The target was an AA1-like domain-containing protein.

Target sequence: MRFSTISAIALPILSSFALADDTVTVSDLTVRNINSTIYSVSFSVANTTCSASQPTAVVVCGDSPYRFYIEENSLDSYNLTIYEQTGVAVGLYKEQEVSTICRAGPTGATDYVCQSFSNSTFTLTFDGQ

Starting nanobody, numbered sequentially: QVQLQESGGGLVQAGGSLRLSCAASGRTFSTNPMGWFRQAPGKEREFVATIAYKGGFAYYTDSVKGRFTISRDNAKNTVYLQMNSLKPDDTAVYYCAAAGRRGRIDNDPDYYKYWGQGTQVTVSS

The two are predicted to dock like this:
Amino acid sequence: MRFSTISAIALPILSSFALADDTVTVSDLTVRNINSTIYSVSFSVANTTCSASQPTAVVVCGDSPYRFYIEENSLDSYNLTIYEQTGVAVGLYKEQEVSTICRAGPTGATDYVCQSFSNSTFTLTFDGQ
Amino acid sequence: QVQLQESGGGLVQAGGSLRLSCAASGRTFSTNPMGWFRQAPGKEREFVATIAYKGGFAYYTDSVKGRFTISRDNAKNTVYLQMNSLKPDDTAVYYCAAAGRRGRIDNDPDYYKYWGQGTQVTVSS
């Protein structure tokens, strides 16, 4: 039993489409911050790599349905907005504040490389709210 | 009570420009999508442009791409539509719309909860 395993519970719930909301996994956020300006950013959403140099607007992630926007809250905190296009002129979006740990970058005192904690992975749920 | 008020419509020669404004009151829409729709005589209301939450991300119907630009000023709770290279086929009543919820941007008028009264744009040949 396992708890959990057998109970008549499994079948009916499975058949009622217990699929989660539209969700994506985001991982490996790395921001290079020079003179309080985002110099570069990279991360993965689902199996897609998103990256940009000096992003000031929404960036398209390759040929994927994903786009992102990023802005700094503080040196070690960034607001990342993920957009997912789901149809012609139709899409979902969600903003997530991401905490990072910063270390000195290669070019001087105001150069920082900030990474999500322990290469952490998190899930965004596009809940339409 | 929420109100959307369009302005900036009028009569213009083909090839000309107009800038529409839509001021929202009664609540803040800085985190909600806003957009423009239009309705020509005898036709159904159609999607023109929408603008998302941050970063200026916008969608346009194909017939206006490259000619129209949607923008917003969140401090003024206002959305704009800059219309350049106007054609007679752009003649319509233009409506401002705002979504009641966040997290989705859509071209279907049924998605939008709040609507303005419309402003007439007439493009003469």

Every structure and binding effect described here was predicted by computation, not measured.

## Round 1: D106G

Following D106G, the target was predicted to be bound far worse than by the starting design, which remained our baseline. Asp106, in the binder's CDR3, had rested against target Val90; with glycine, no reliable complex emerged. Losing that side chain may have both removed packing and loosened the loop.

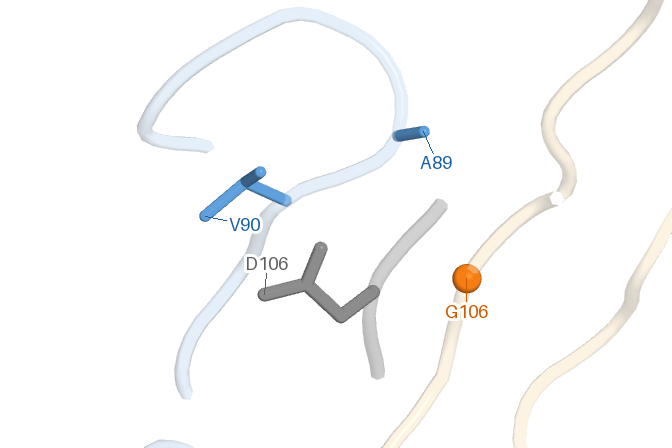
D106G with target Ala89 and Val90, showing the old side chain in gray, the new in orange and the target in blue. Dashes in these pictures mark polar contacts in a single prediction; the discussion ignores those that don't recur across predictions.

## Round 2: G55W/F57L

Predicted affinity after G55W/F57L stood above the baseline's, so both CDR2 mutations went forward. Gly55 had only grazed the target, whereas Trp55 lay against its Val58, Tyr69 and Thr81. Leu57 kept phenylalanine's contacts with target Arg67 and Tyr83 but gave up Val58. Either mutation could have supplied the gain.

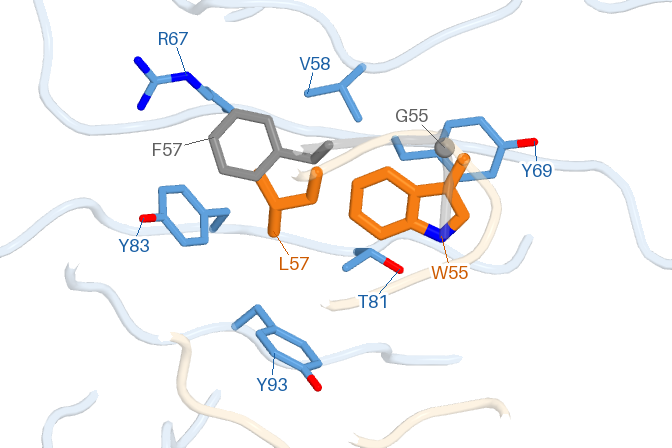
G55W/F57L with target Val58, Arg67, Tyr69, Thr81 and Tyr83.

## Round 3: A52M/G100V

The A52M/G100V variant was dropped: it bound worse in the model. In CDR2, Met52 kept alanine's contact with target Tyr93 and reached Tyr83, while CDR3 position 100 made no lasting contact before or after. Despite gains elsewhere, binder Thr31 and Ile105 both lost hold of Tyr93, suggesting that added bulk disturbed the fit around that ring.

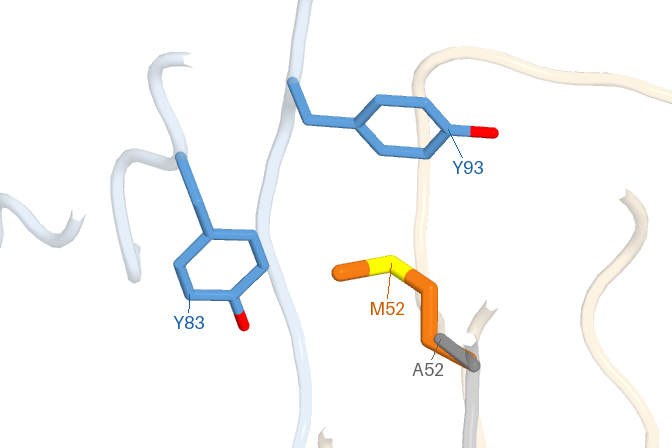
A52M with target Tyr83 and Tyr93.

## Round 4: R102D

Following R102D, the binder was expected to bind more tightly, and it became the baseline. In CDR3, Arg102 had made a backbone hydrogen bond with target Gln129; Asp102 sat against target Tyr93 instead, and binder Arg104 reached target Gly128. The shorter, acidic residue may have helped this arginine-rich loop settle.

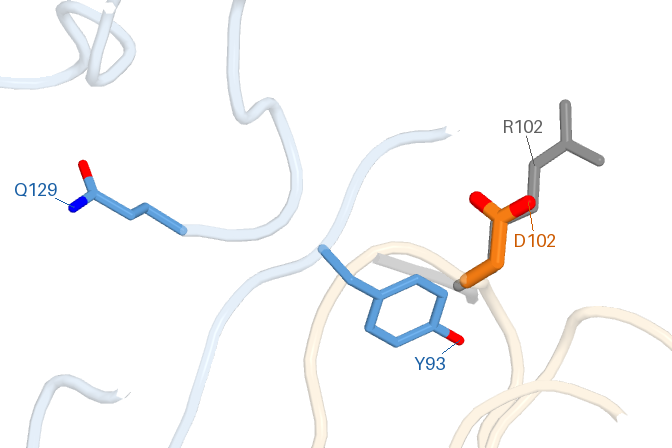
R102D with target Tyr93 and Gln129.

## Round 5: W55G

In the prediction, W55G rendered the binder stickier, and this reversion was kept. Trp55 had by now been leaning only on target Tyr69. Glycine formed a backbone hydrogen bond with target Val58, while the binder's neighbouring Lys54 regained its hydrogen bond to target Tyr83 and salt bridge with Glu95. A close backbone approach apparently mattered more than a large ring.

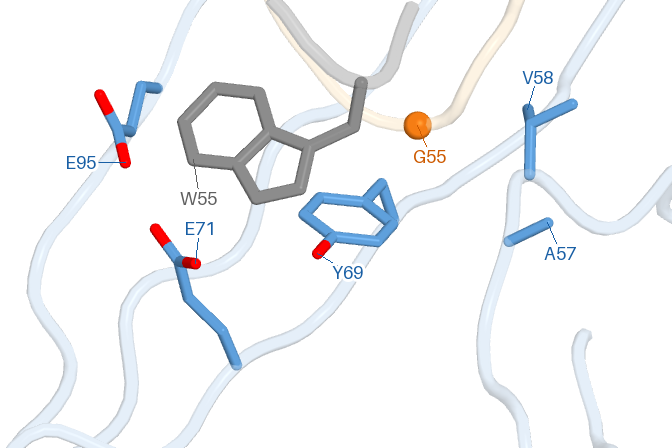
W55G with target Val58, Tyr69, Glu71 and Glu95.

## Round 6: N32D

The model said N32D weakened the interface, so the baseline stayed. This CDR1 position only brushed target Tyr93 with either residue. Elsewhere, binder Arg101 lost its salt bridge and hydrogen bond with target Asp127, and binder Arg104 left target Gly128. The new charge may have acted indirectly, by shifting CDR3.

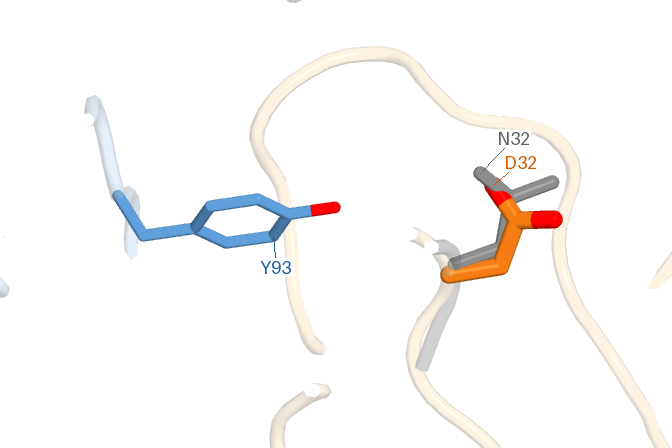
N32D with target Tyr93.

## Round 7: T31F

Following T31F, the target was predicted to be bound worse than by the baseline, and threonine stayed. The backbone of CDR1's Thr31 had hydrogen-bonded to target Tyr93, whereas phenylalanine merely skimmed Tyr93 and Glu95. CDR3 also lost its contacts with target Asp127 and Gly128. The ring seemed to find no pocket to repay those losses.

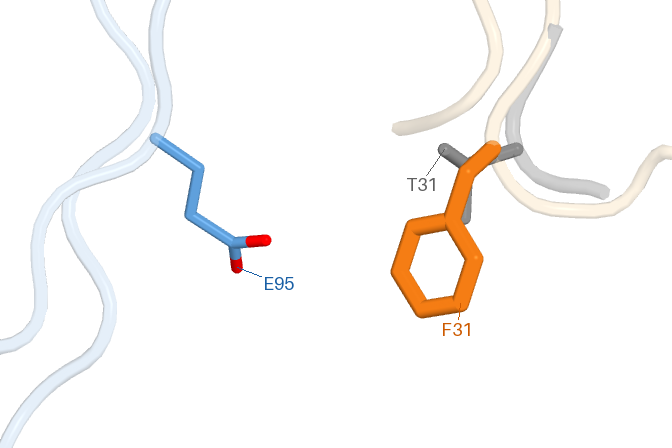
T31F with target Glu95.

## Round 8: G55N/R104F

Computed affinity after G55N/R104F stood far below the baseline's, and the pair was discarded. Gly55 had bonded to the backbone of target Val58, and CDR3's Arg104 had lain against target Leu92 and Gly128. The variant could not be placed with confidence, so contacts could not tell us which mutation did the harm.

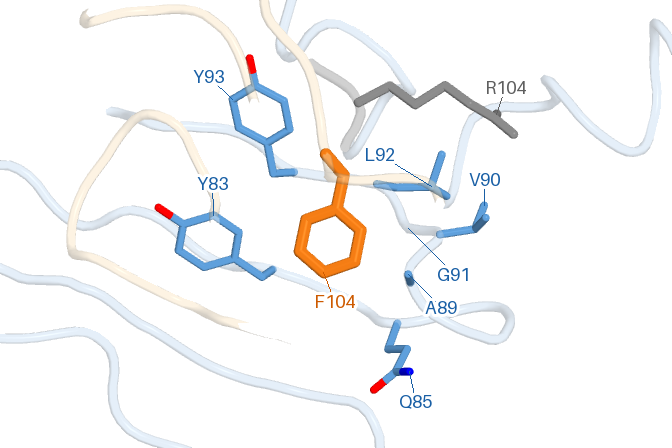
R104F with target Val90, Gly91, Leu92 and Tyr93.

## Round 9: G55S

The G55S variant was one to drop, with far worse predicted binding. Where glycine had hydrogen-bonded to target Val58, even a small serine left no dependable binding arrangement. This CDR2 turn may have needed glycine's compactness or backbone freedom, though tryptophan's earlier fit argued against simple crowding.

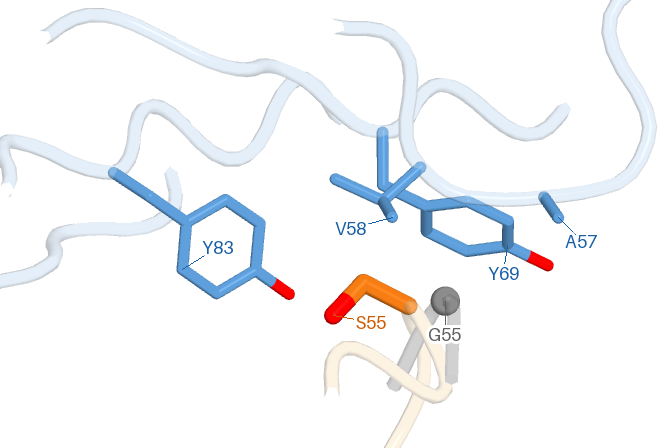
G55S laid onto the earlier design's pose, with target Ala57, Val58, Tyr69 and Tyr83.

## Round 10: K54N

Following K54N, the binder was expected to bind far less tightly, so lysine stayed. From CDR2, Lys54 had lain along target Tyr69 and formed salt bridges with Glu71 and Glu95. Asparagine gave no convincing complex, plausibly because a short, neutral side chain could not pair with those acids.

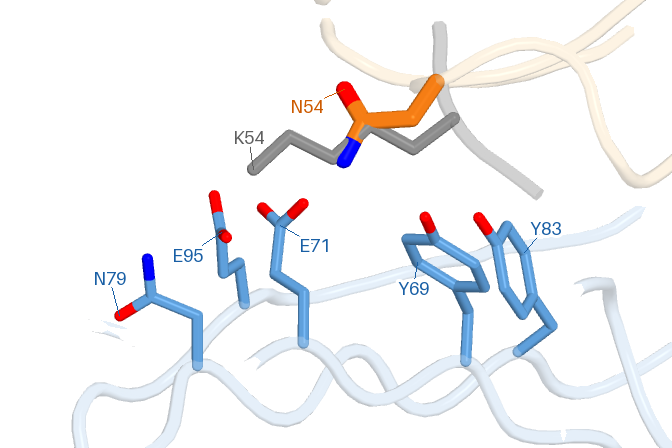
K54N laid onto the earlier design's pose, with target Tyr69, Glu71 and Glu95.

## Round 11: G55Y/R101E

As modelled, G55Y/R101E rendered the binder far less sticky and was set aside. Tyr55 traded glycine's bond to target Val58 for packing on Tyr69 and a hydrogen bond to Glu71. In CDR3, Glu101 touched target Gln129 but lost arginine's salt bridge with Asp127. Charge repulsion, a displaced CDR2 or both could have been responsible.

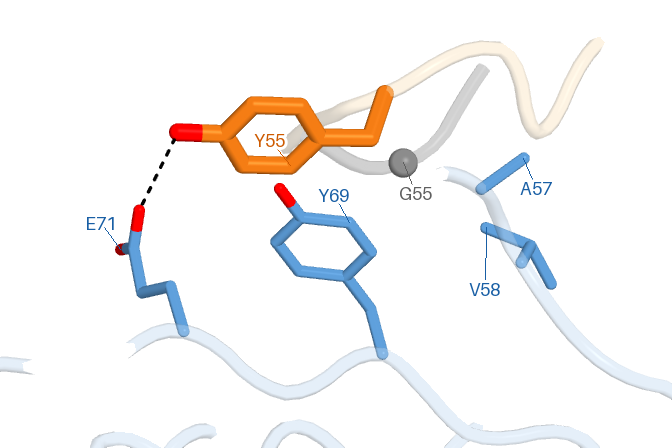
G55Y with target Ala57, Val58, Tyr69 and Glu71.

## Round 12: R104N

The model indicated that R104N weakened the interface, and it was not kept. Asn104 held on to target Leu92 and added a hydrogen bond to Tyr93's backbone, but lacked arginine's contact with Gly128. Binder Pro33 also left target Tyr93, and binder Arg101 left target Asp127. The new contacts apparently did not offset these losses.

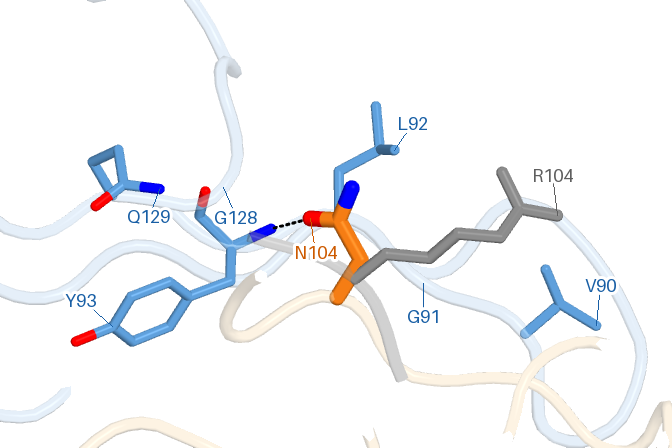
R104N with target Leu92, Tyr93 and Gly128.

## Round 13: P33Q/N107G

Following P33Q/N107G, the target was predicted to be held far more weakly than by the baseline, which stood. CDR1's Pro33 had pressed on target Tyr93, while CDR3's Asn107 had touched target Ala89 and hydrogen-bonded to Val88's backbone. No trustworthy pose remained. Both mutations could have loosened their loops, but neither was tested alone.

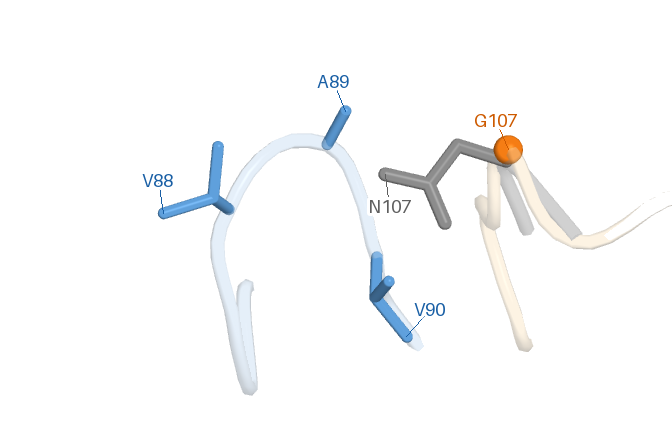
N107G laid onto the earlier design's pose, with target Val88, Ala89 and Val90.

## Round 14: N32M/G103I

Predicted affinity after N32M/G103I stood far below the baseline's, and neither mutation survived. Binder Asn32 had hardly met target Tyr93, but Gly103 had hydrogen-bonded to it through the CDR3 backbone. A branched isoleucine may have blocked that approach, although without a reliable structure, a role for Met32 could not be excluded.

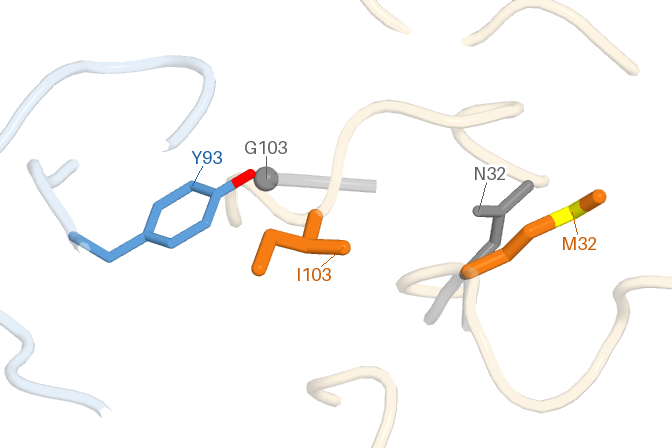
N32M/G103I with target Tyr93.

## Round 15: T31W

The T31W variant was rejected: its computed binding was far worse. Thr31's backbone had bonded to target Tyr93, and with tryptophan the binder found no well-defined position. Taken with phenylalanine's result, this suggested that large aromatics fitted poorly at this spot in CDR1.

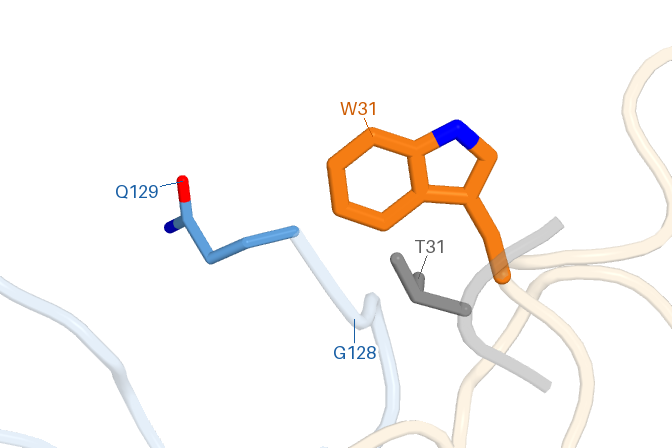
T31W with target Gly128 and Gln129.

## Round 16: Y59W/I105Y

Following Y59W/I105Y, the binder was expected to grip more tightly, and both mutations joined the baseline. In CDR2, Trp59 kept tyrosine's contacts with target Gln85 and Ala89 and added Arg67. In CDR3, Tyr105 preserved isoleucine's backbone bond with target Gly91 while spreading across Tyr83, Ala89 and Val90.

Binder Tyr53 also gained packing on target Thr81, Tyr83 and Glu95, although binder Arg101 lost its salt bridge. The broader rings probably covered the target's strands more fully, but their separate contributions remained unknown.

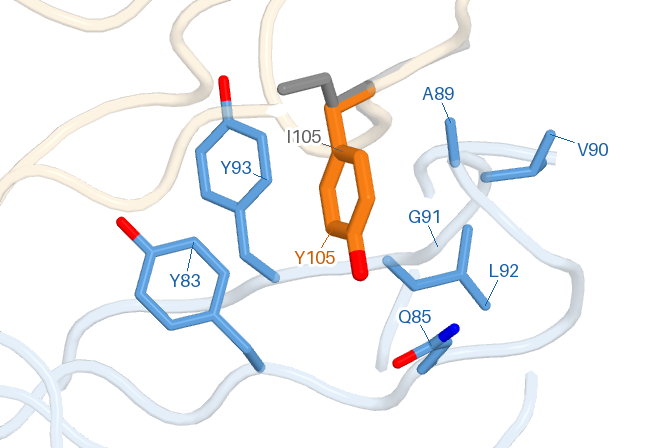
I105Y with target Tyr83, Ala89, Val90 and Gly91.

## Round 17: K54S/L57F

In the prediction, K54S/L57F rendered the binder far less sticky, and the baseline held. Ser54 hydrogen-bonded to target Thr81 but forfeited lysine's salt bridges with Glu71 and Glu95. Phe57 touched target Val58, Arg67 and Tyr83, just as leucine had, while binder Gly55 lost its bond to Val58. Given K54N's result, the missing charge was the likelier cause.

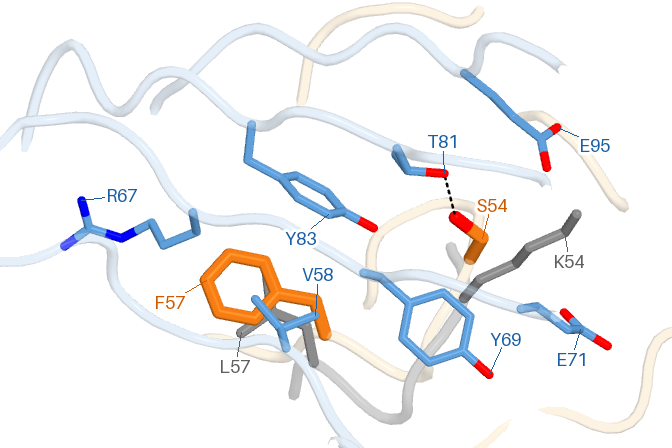
K54S/L57F with target Val58, Arg67, Glu71, Thr81, Tyr83 and Glu95.

## What the target wanted

The best design carried F57L/Y59W/R102D/I105Y and was predicted to bind far better than the start, with a confidently modelled interface.

Final sequence: QVQLQESGGGLVQAGGSLRLSCAASGRTFSTNPMGWFRQAPGKEREFVATIAYKGGLAWYTDSVKGRFTISRDNAKNTVYLQMNSLKPDDTAVYYCAAAGRDGRYDNDPDYYKYWGQGTQVTVSS

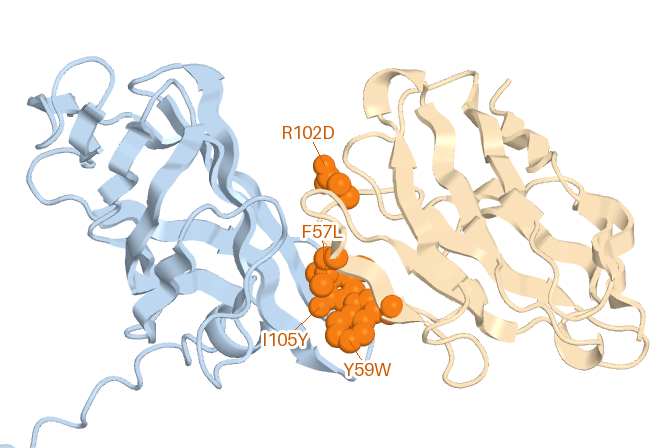
The final complex, with the target pale blue, the binder pale orange and side chains that differ from the start as orange spheres.

In CDR2, the predictions favored a long, positive Lys54 between target Glu71 and Glu95, followed by Gly55 against the backbone of target Val58. Around these, they favored aromatic or hydrophobic side chains, with binder Tyr53, Leu57 and Trp59 covering the patch around target Arg67 and Tyr83.

In CDR3, they favored backbone hydrogen bonds from Gly103, Tyr105 and Asn107 to target Tyr93, Gly91 and Ala89. The preferred side chains were a short, acidic Asp102, a long Arg104, Asp106 against target Val90, and an aromatic Tyr105, tested only alongside Trp59. CDR1's compact Thr31 and Pro33 completed the hold on target Tyr93.

The changes to avoid, by these predictions, were large rings at binder position 31, an acid at 32, loss of the charge at 54, a side chain at 55, asparagine at 104 and glycine at 106.